# Reading a nanobody interface, one mutant at a time

The target was a secreted protein, or possibly one domain of it, and the binder was a nanobody (VHH).

Target sequence: MTRALFVGGVVDNSEMDLDDMPPPMHYPANTGAGRPRYRLHQIGERADGSVAYAVYGAPELADEEIQRVAEERGYARRFCASPEVPR

Starting nanobody: QWQLVESGGGLVQAGGSLRLSCTASGRIDSSYDFGWYRQTAGNEREWVAYIFGDGGALYADSVKGRFTISRDNAKNTVYLQMNSLKPEDTAVYYCAARDDDDDSDTDGLEPDSWGQGTPVTVSS

Modelled complex:
């Protein structure tokens, strides 16, 4: 089970479980309208290589701001995981 | 352009429950996100709950575990079930939608349709 963590936008600082792997590059994965969505900024990998969390950032935030907020909120520490750039 | 109509607000004693409804004028489907917001006099509008088109639901910390957002696409309606109400929950509650219209202004994820609000009063 992977935890989605939201930075910025209307649902800032909230979280929910994702059903499937790998985490989609945008959330919601398909709106049909082409409108801006949360985008996957980083994943947290456990020592065994499994994905513990996925950080989704609002489209208006720069990558460095999303990273700063995720570090301030302590996601990597909370989930005992290491942040990685998604592929 | 969507119209959203809230209903179900009123006066309730602390510890009680209310269910708010938000009915949309157009057909809703998985491409629309909905949220509930609330506002007290002199303060900024505060996000309460959000439901994505796929049904994923998120809550503000102040209501988590007490409020539940849901949607019934067949009835074009979004609900907010509010349990274990506290006097601090007293506010005007607004339904909002992020619709499919490409005419939307900037700011990405901001709602572009709002209801007129339904007042909720929780007495001690």
């Amino acid at each position: 089970m992977t935890r989605a963590l939201f930075v910025g936008g209307v649902v800032d600082n909230s979280e929910m479980d994702l059903d499937d792997m790998p985490p989609p590059m945008h959330y919601p994965a398909n709106t049909g309208a082409g409108r801006p969505r949360y985008r996957l900024h980083q994943i947290g990998e456990r020592a065994d290589g499994s994905v513990a969390y996925a950080v989704y950032g609002a489209p208006e935030l720069a990558d460095e701001e999303i990273q700063r907020v995720a570090e301030e909120r302590g996601y990597a520490r909370r989930f005992c995981a290491s942040p990685e750039v998604p592929r | 352009q969507w119209q959203l109509v809230e209903s179900g607000g009123g006066l309730v004693q602390a510890g009680g429950s209310l269910r708010l409804s938000c009915t949309a004028s157009g057909r809703i489907d998985s491409s629309y996100d909905f949220g509930w917001y609330r506002q007290t006099a002199g303060n900024e509008r505060e996000w309460v709950a959000y439901i994505f088109g796929d049904g994923g639901a998120l809550y503000a910390d102040s209501v988590k575990g007490r409020f539940t957002i849901s949607r019934d696409n067949a009835k074009n309606t979004v609900y907010l079930q509010m349990n274990s109400l506290k006097p601090e929950d007293t506010a005007v509650y607004y339904c909002a939608a992020r619709d499919d219209d490409d005419d939307s202004d900037t700011d990405g994820l901001e709602p572009d349709s709002w209801g007129q609000g339904t007042p909720v009063t929780v007495s001690s």

The site on the target combined strand residues F6, S14, E15 and M16 with loop residues V10, V11, Y27, P28, N30, A33 through Y38, and E60. Numbering runs sequentially along each chain and follows no antibody scheme. Below, target residues are marked as such, and all others belong to the nanobody. Nothing was measured: all structures and effects on binding were predicted by a model.

## Mutant 1: D99R, D100S, L109K

In CDR3, D99 grazed target R35, D100 grazed target A33 and R35, and L109 rested against target R37, Y38, A58 and P59. The mutant came out behind the start in the prediction. It could not be placed reliably. Extra positive charge near the target's arginines may have hurt, as may the loss of leucine packing.

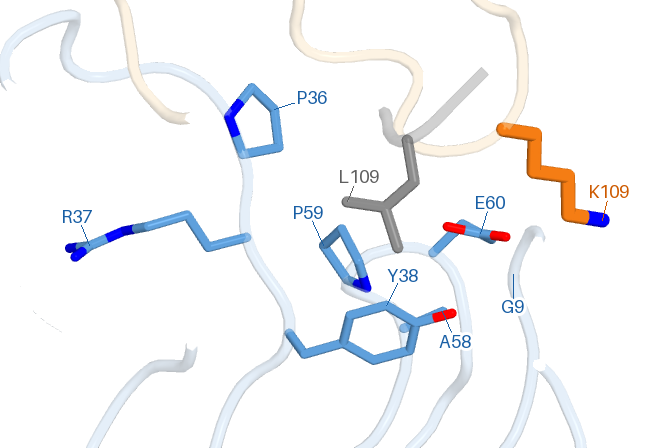
L109K, overlaid on the earlier pose near target R37, Y38, A58 and P59, with the old side chain gray, the new one orange and target residues blue. Throughout, dashed lines are the polar contacts of just the one model drawn; the text follows the consensus of the predictions, so the two can differ.

## Mutant 2: S31T

S31, in CDR1, lightly touched target T31. The prediction was about level, so the starting design stayed. Threonine packed against that same residue, but its extra methyl group apparently added little.

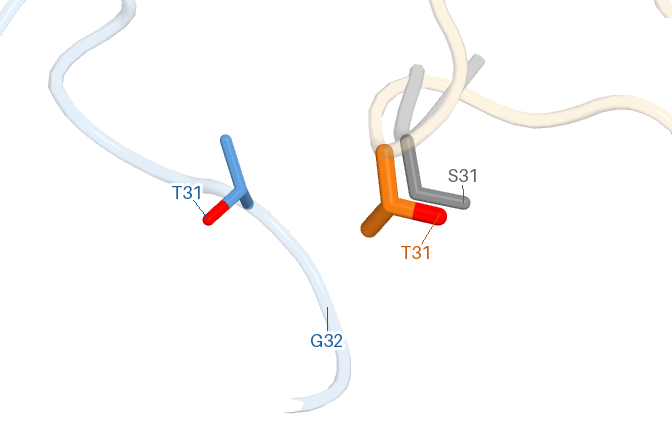
S31T beside target T31 and G32.

## Mutant 3: F52Y, D102Y

F52, in CDR2, lay against target F6, Y27 and P28, while D102 in CDR3 had no stable partner. By the model, this mutant was far less likely to bind. No dependable pose emerged. A hydroxyl may be costly to bury in that hydrophobic patch, although D102Y could also have contributed.

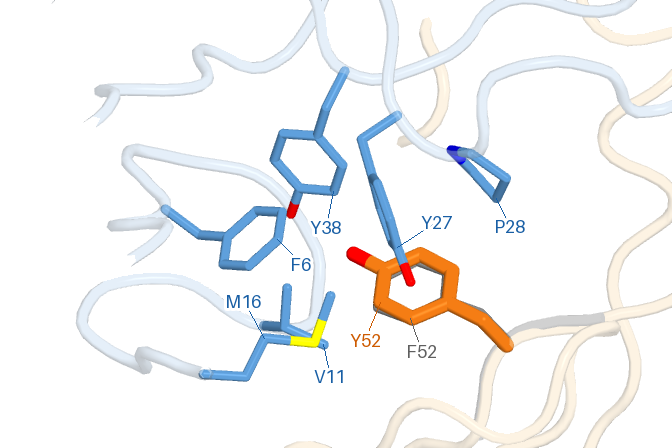
F52Y, overlaid on the earlier pose near target F6, Y27 and P28.

## Mutant 4: D100Y

D100 sat in CDR3, only just reaching target A33 and R35. The mutation was expected to help, and this became the best design so far. Y100 packed against target P28, T31, G32 and R37. Elsewhere, F52 gained contact with target M16, and D102 with target R35. The broad ring probably covered surface that the short aspartate could not reach.

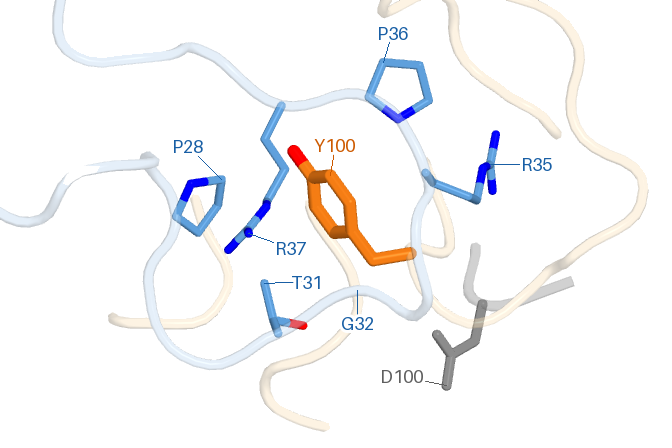
D100Y near target P28, T31, G32 and R37, with the old binder overlaid on the new pose.

## Mutant 5: F52I, G108V

F52 now nestled among target F6, M16, Y27 and P28, and G108 in CDR3 skimmed target P36 and E60. The pair fell far behind in the prediction, with no reliable pose. Branched isoleucine may have fitted poorly where a flat ring had been, or valine may have restricted a loop that needed glycine's flexibility.

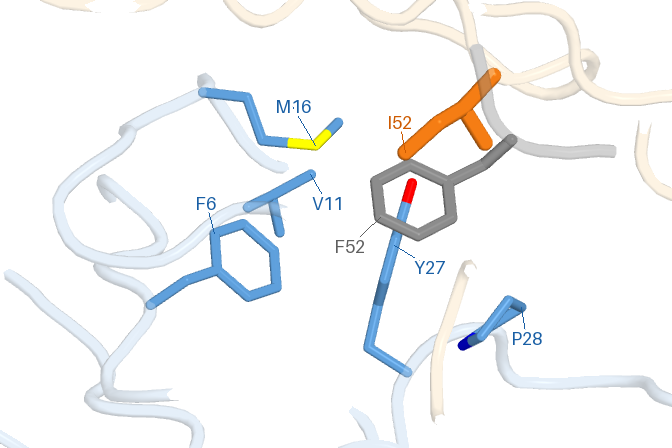
F52I among target F6, M16, Y27 and P28.

## Mutant 6: R98M, D105Y, T106Y

In CDR3, R98 hydrogen-bonded to the backbone of target P36 but lay near the like charge of target R35. D105 and T106 brushed target R35 and P36, respectively. Together, the mutations were expected to hurt.

M98 packed against target R35, but neither new tyrosine found a steady partner. Other loop contacts were traded: E110 gained a backbone hydrogen bond to target R35 while D99 lost one, and L109 lost its packing on target R37. Such rearrangement may have outweighed any relief of charge repulsion.

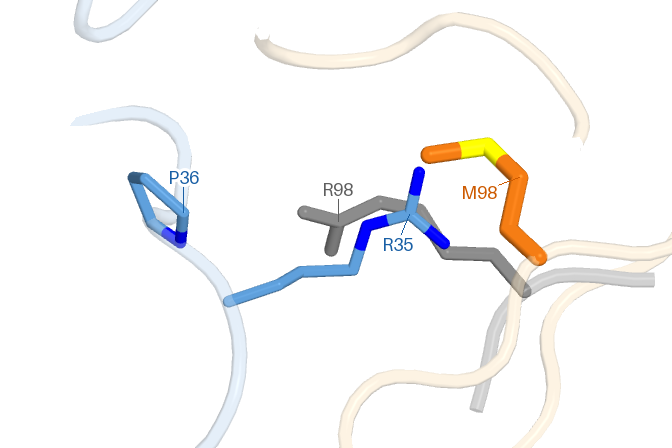
R98M beside target R35 and P36.

## Mutant 7: D54M, G56W, T106W

In CDR2, D54 hydrogen-bonded to target Y27 and G56 grazed target M16 and Y27. T106 lay at the edge of target P36. The model rated this mutant far less likely to bind and could not settle on a pose. Two bulky tryptophans may have crowded the interface, and methionine could not replace aspartate's hydrogen bonding.

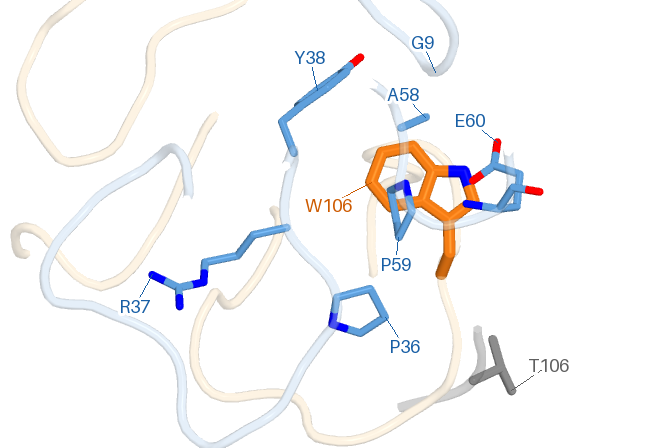
T106W, overlaid on the earlier pose near target P36, R37, Y38 and E60.

## Mutant 8: S31H, D102Q, D105Y

S31 and D105 made glancing contact with target T31 and R35, respectively. D102 packed against target R35 and shared a backbone hydrogen bond with it. Predicted binding hardly moved, and the mutations were not kept. H31 leaned on target T31, Q102 only brushed target R35, and Y105 had no lasting contact. Either these contacts mattered little or their effects cancelled.

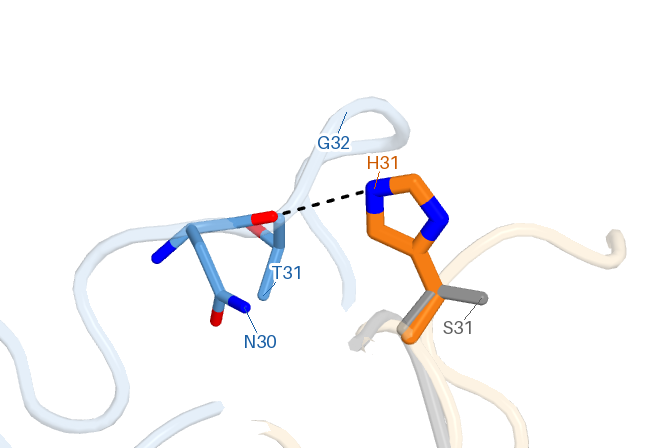
S31H beside target N30, T31 and G32.

## Mutant 9: F52T, L58N

F52 covered target F6, M16, Y27 and P28, while L58, also in CDR2, lay across target F6, V11, S14, E15 and M16. These mutations were expected to hurt badly, and no trustworthy pose remained. The polar replacements probably could not sustain packing over this largely hydrophobic surface, though their separate effects were unresolved.

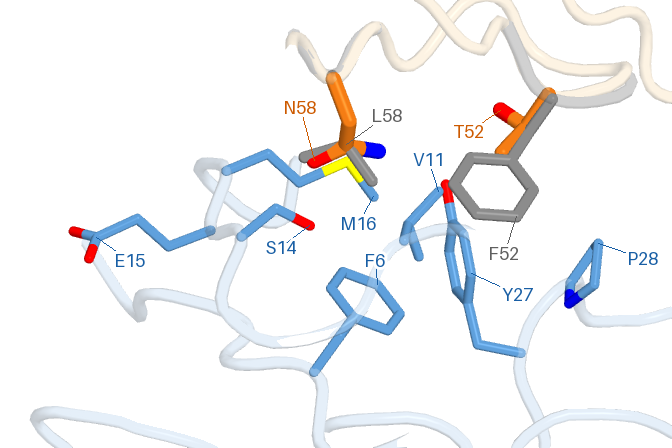
L58N and F52T, overlaid on the earlier pose near target F6, V11, M16 and Y27.

## Mutant 10: Y100D, L109A

Y100 contacted target P28, T31, G32 and R37, and L109 contacted target R37, Y38, A58 and P59. In the prediction, the mutant trailed the best design so far.

D100 and CDR1's D33 each formed a salt bridge with target R37, A109 moved onto target G9 and V10, and R98 lost its hydrogen bond to target P36. The new charge pairs apparently did not repay the lost packing, consistent with mutant 4.

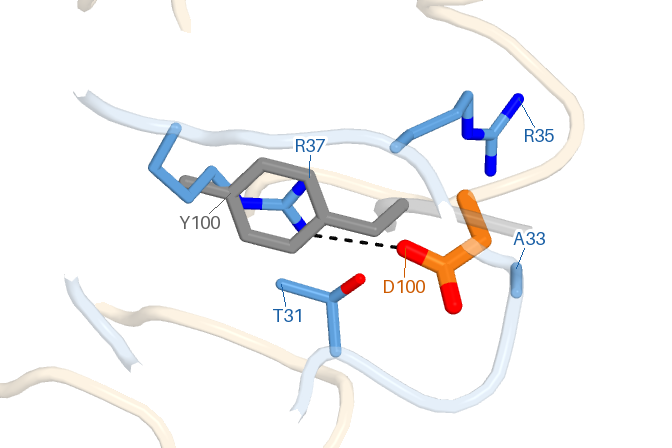
Y100D near target R35 and R37, with the old binder overlaid on the new pose.

## Mutant 11: Y50W, F52R, L58D

Y50, in CDR2, rested on target V10 and V11, while F52 and L58 shared the patch around target F6 and M16. Binding became far less likely, by the model, which found no convincing placement. Burying two charges on a hydrophobic surface was a plausible cause, and the effect of Y50W could not be separated.

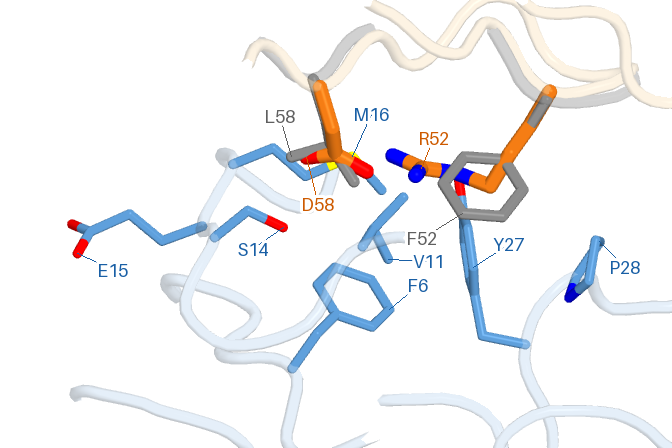
L58D and F52R, overlaid on the earlier pose near target F6, E15, M16 and Y27.

## Mutant 12: S30H

S30, in CDR1, made only faint contact with target T31. The mutant came out about even in the prediction and was set aside. Histidine's contact was just as faint, suggesting that this position sat at the rim of the interface.

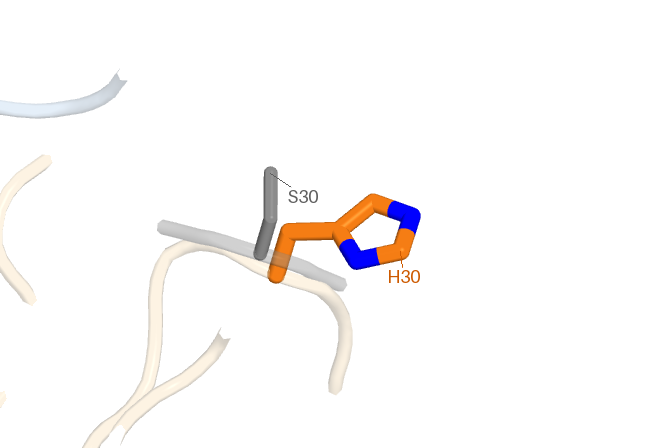
S30H, with no target residue close enough to be drawn.

## Mutant 13: F52V

This mutation replaced only the ring lying against target F6, M16, Y27 and P28. It came out far behind in the prediction, without a reliable pose. Here the loss could be assigned to position 52 alone. Valine is hydrophobic too, so phenylalanine's size and flat shape probably mattered.

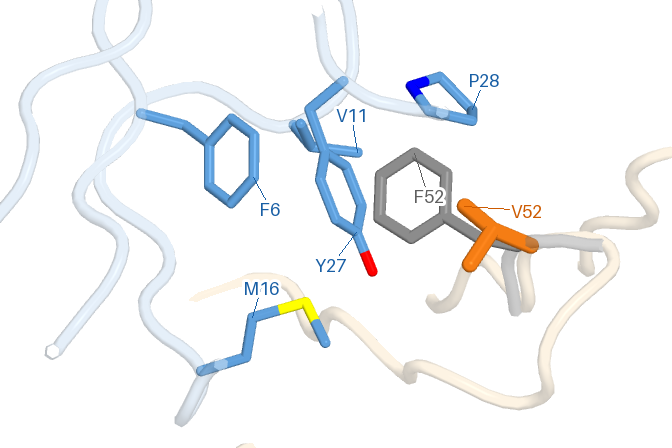
F52V among target F6, M16, Y27 and P28.

## Mutant 14: S30D, D33M

Both CDR1 residues were peripheral, with S30 grazing target T31 and D33 grazing target P28. The pair came out ahead in the prediction and joined Y100 in the best design so far.

D30 still scarcely reached target T31, and M33 had no steady partner. D54 gained packing on target Y27 and D103 on target G34, while F52 lost target F6 and M16, and D102 lost its packing on target R35. These contacts did not clearly explain the gain.

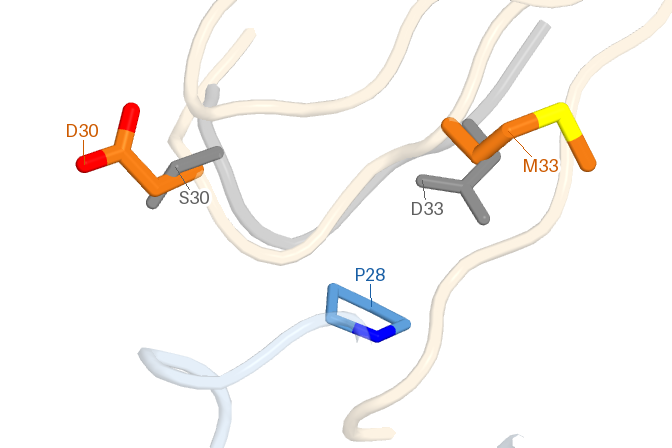
S30D and D33M, shown with target P28.

## Mutant 15: M33D, D105S

M33 had no stable contact, whereas D105 now packed against target R35 and formed a salt bridge with it. The model judged this mutant less likely to bind. D33 brushed target P28 and S105 hydrogen-bonded to target R35. F52 regained target F6 and M16, while D54 lost its packing on target Y27. Giving up the salt bridge may have been costly, but so may reverting position 33.

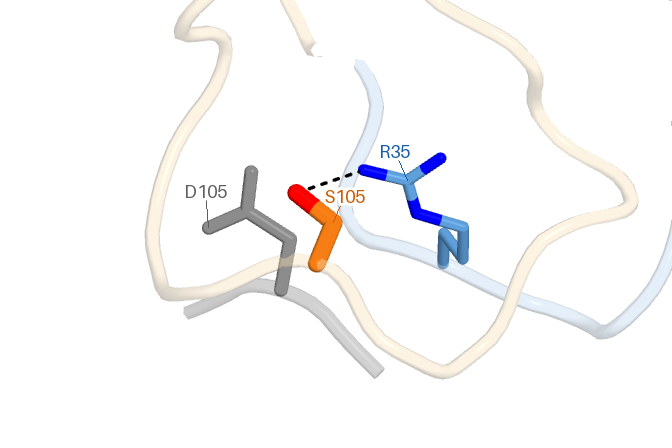
D105S beside target R35.

## Mutant 16: M33D, R98W, D105S

M33 again lacked a partner, and D105 was paired with target R35. R98 pressed against that same arginine despite their like charges, and hydrogen-bonded to the backbone of target P36. The combination was expected to help and became the best design so far.

The pose shifted. W98 packed on target V10, D33 formed a salt bridge with target R37, and S105 only skimmed target R35. D30 gained a backbone hydrogen bond to target R37, and F52 reached target M16 and R37, although Y100 left target P28.

Only R98W distinguished this mutant from mutant 15, so it made the difference in this background. Tryptophan probably both relieved repulsion and supplied a hydrophobic contact. Removing the charge may not suffice, since mutant 6 also did so, albeit alongside other mutations.

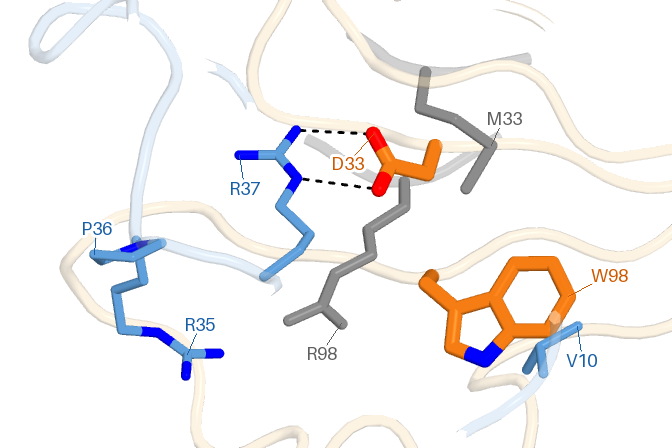
R98W and M33D with target V10, R35, P36 and R37.

## Mutant 17: S31D, D102E

S31 lightly touched target A33, G34 and R37, and D102 lightly touched target G34 and R35. The mutant fell behind in the prediction and was dropped. D31 hydrogen-bonded to the backbone of target G34, and E102 grazed target R35. These contacts did not explain the loss, though another negative charge near the nanobody's D30 and D33 may have been unfavorable.

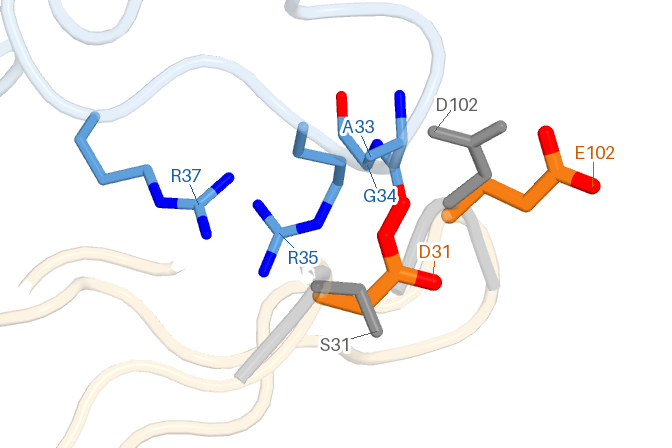
S31D and D102E near target A33, G34, R35 and R37.

## What this target wants from a binder

Mutant 16 was the best design overall, differing from the start by S30D, R98W, D100Y and D105S. It came out far ahead of the start in the prediction, with a confidently modelled interface.

Final nanobody: QWQLVESGGGLVQAGGSLRLSCTASGRIDDSYDFGWYRQTAGNEREWVAYIFGDGGALYADSVKGRFTISRDNAKNTVYLQMNSLKPEDTAVYYCAAWDYDDDSSTDGLEPDSWGQGTPVTVSS

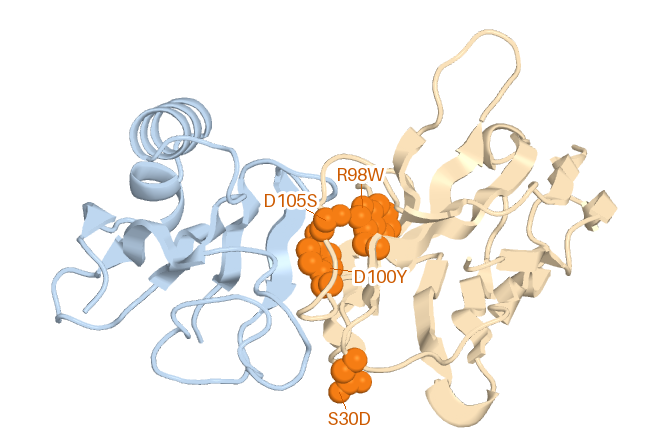
The whole final complex, with the target pale blue, the binder pale orange and side chains that differ from the start as orange spheres.

The predictions favored a hydrophobic center built around F52, which finally lay against target M16, Y27, P28, R37 and Y38. Every mutant that replaced it fell far behind, though only F52V tested it alone. L58 covered target F6, V11 and S14 through M16, while Y50 and framework W47 covered target V10 and V11. None of those three was tested individually.

In CDR3, the predictions favored aromatic side chains: W98 against target V10, and Y100 against target R35 and R37. Polar groups surrounded those arginines in the final model, with D30 and D33 engaging target R37, and D101, S104 and T106 hydrogen-bonding to target R35.

The predictions disfavored combinations that put polar or charged residues on the hydrophobic patch, added positive charge near the target's arginines, or placed tryptophans at positions 56 and 106. An extra hydrogen bond or salt bridge did not by itself ensure better predicted binding.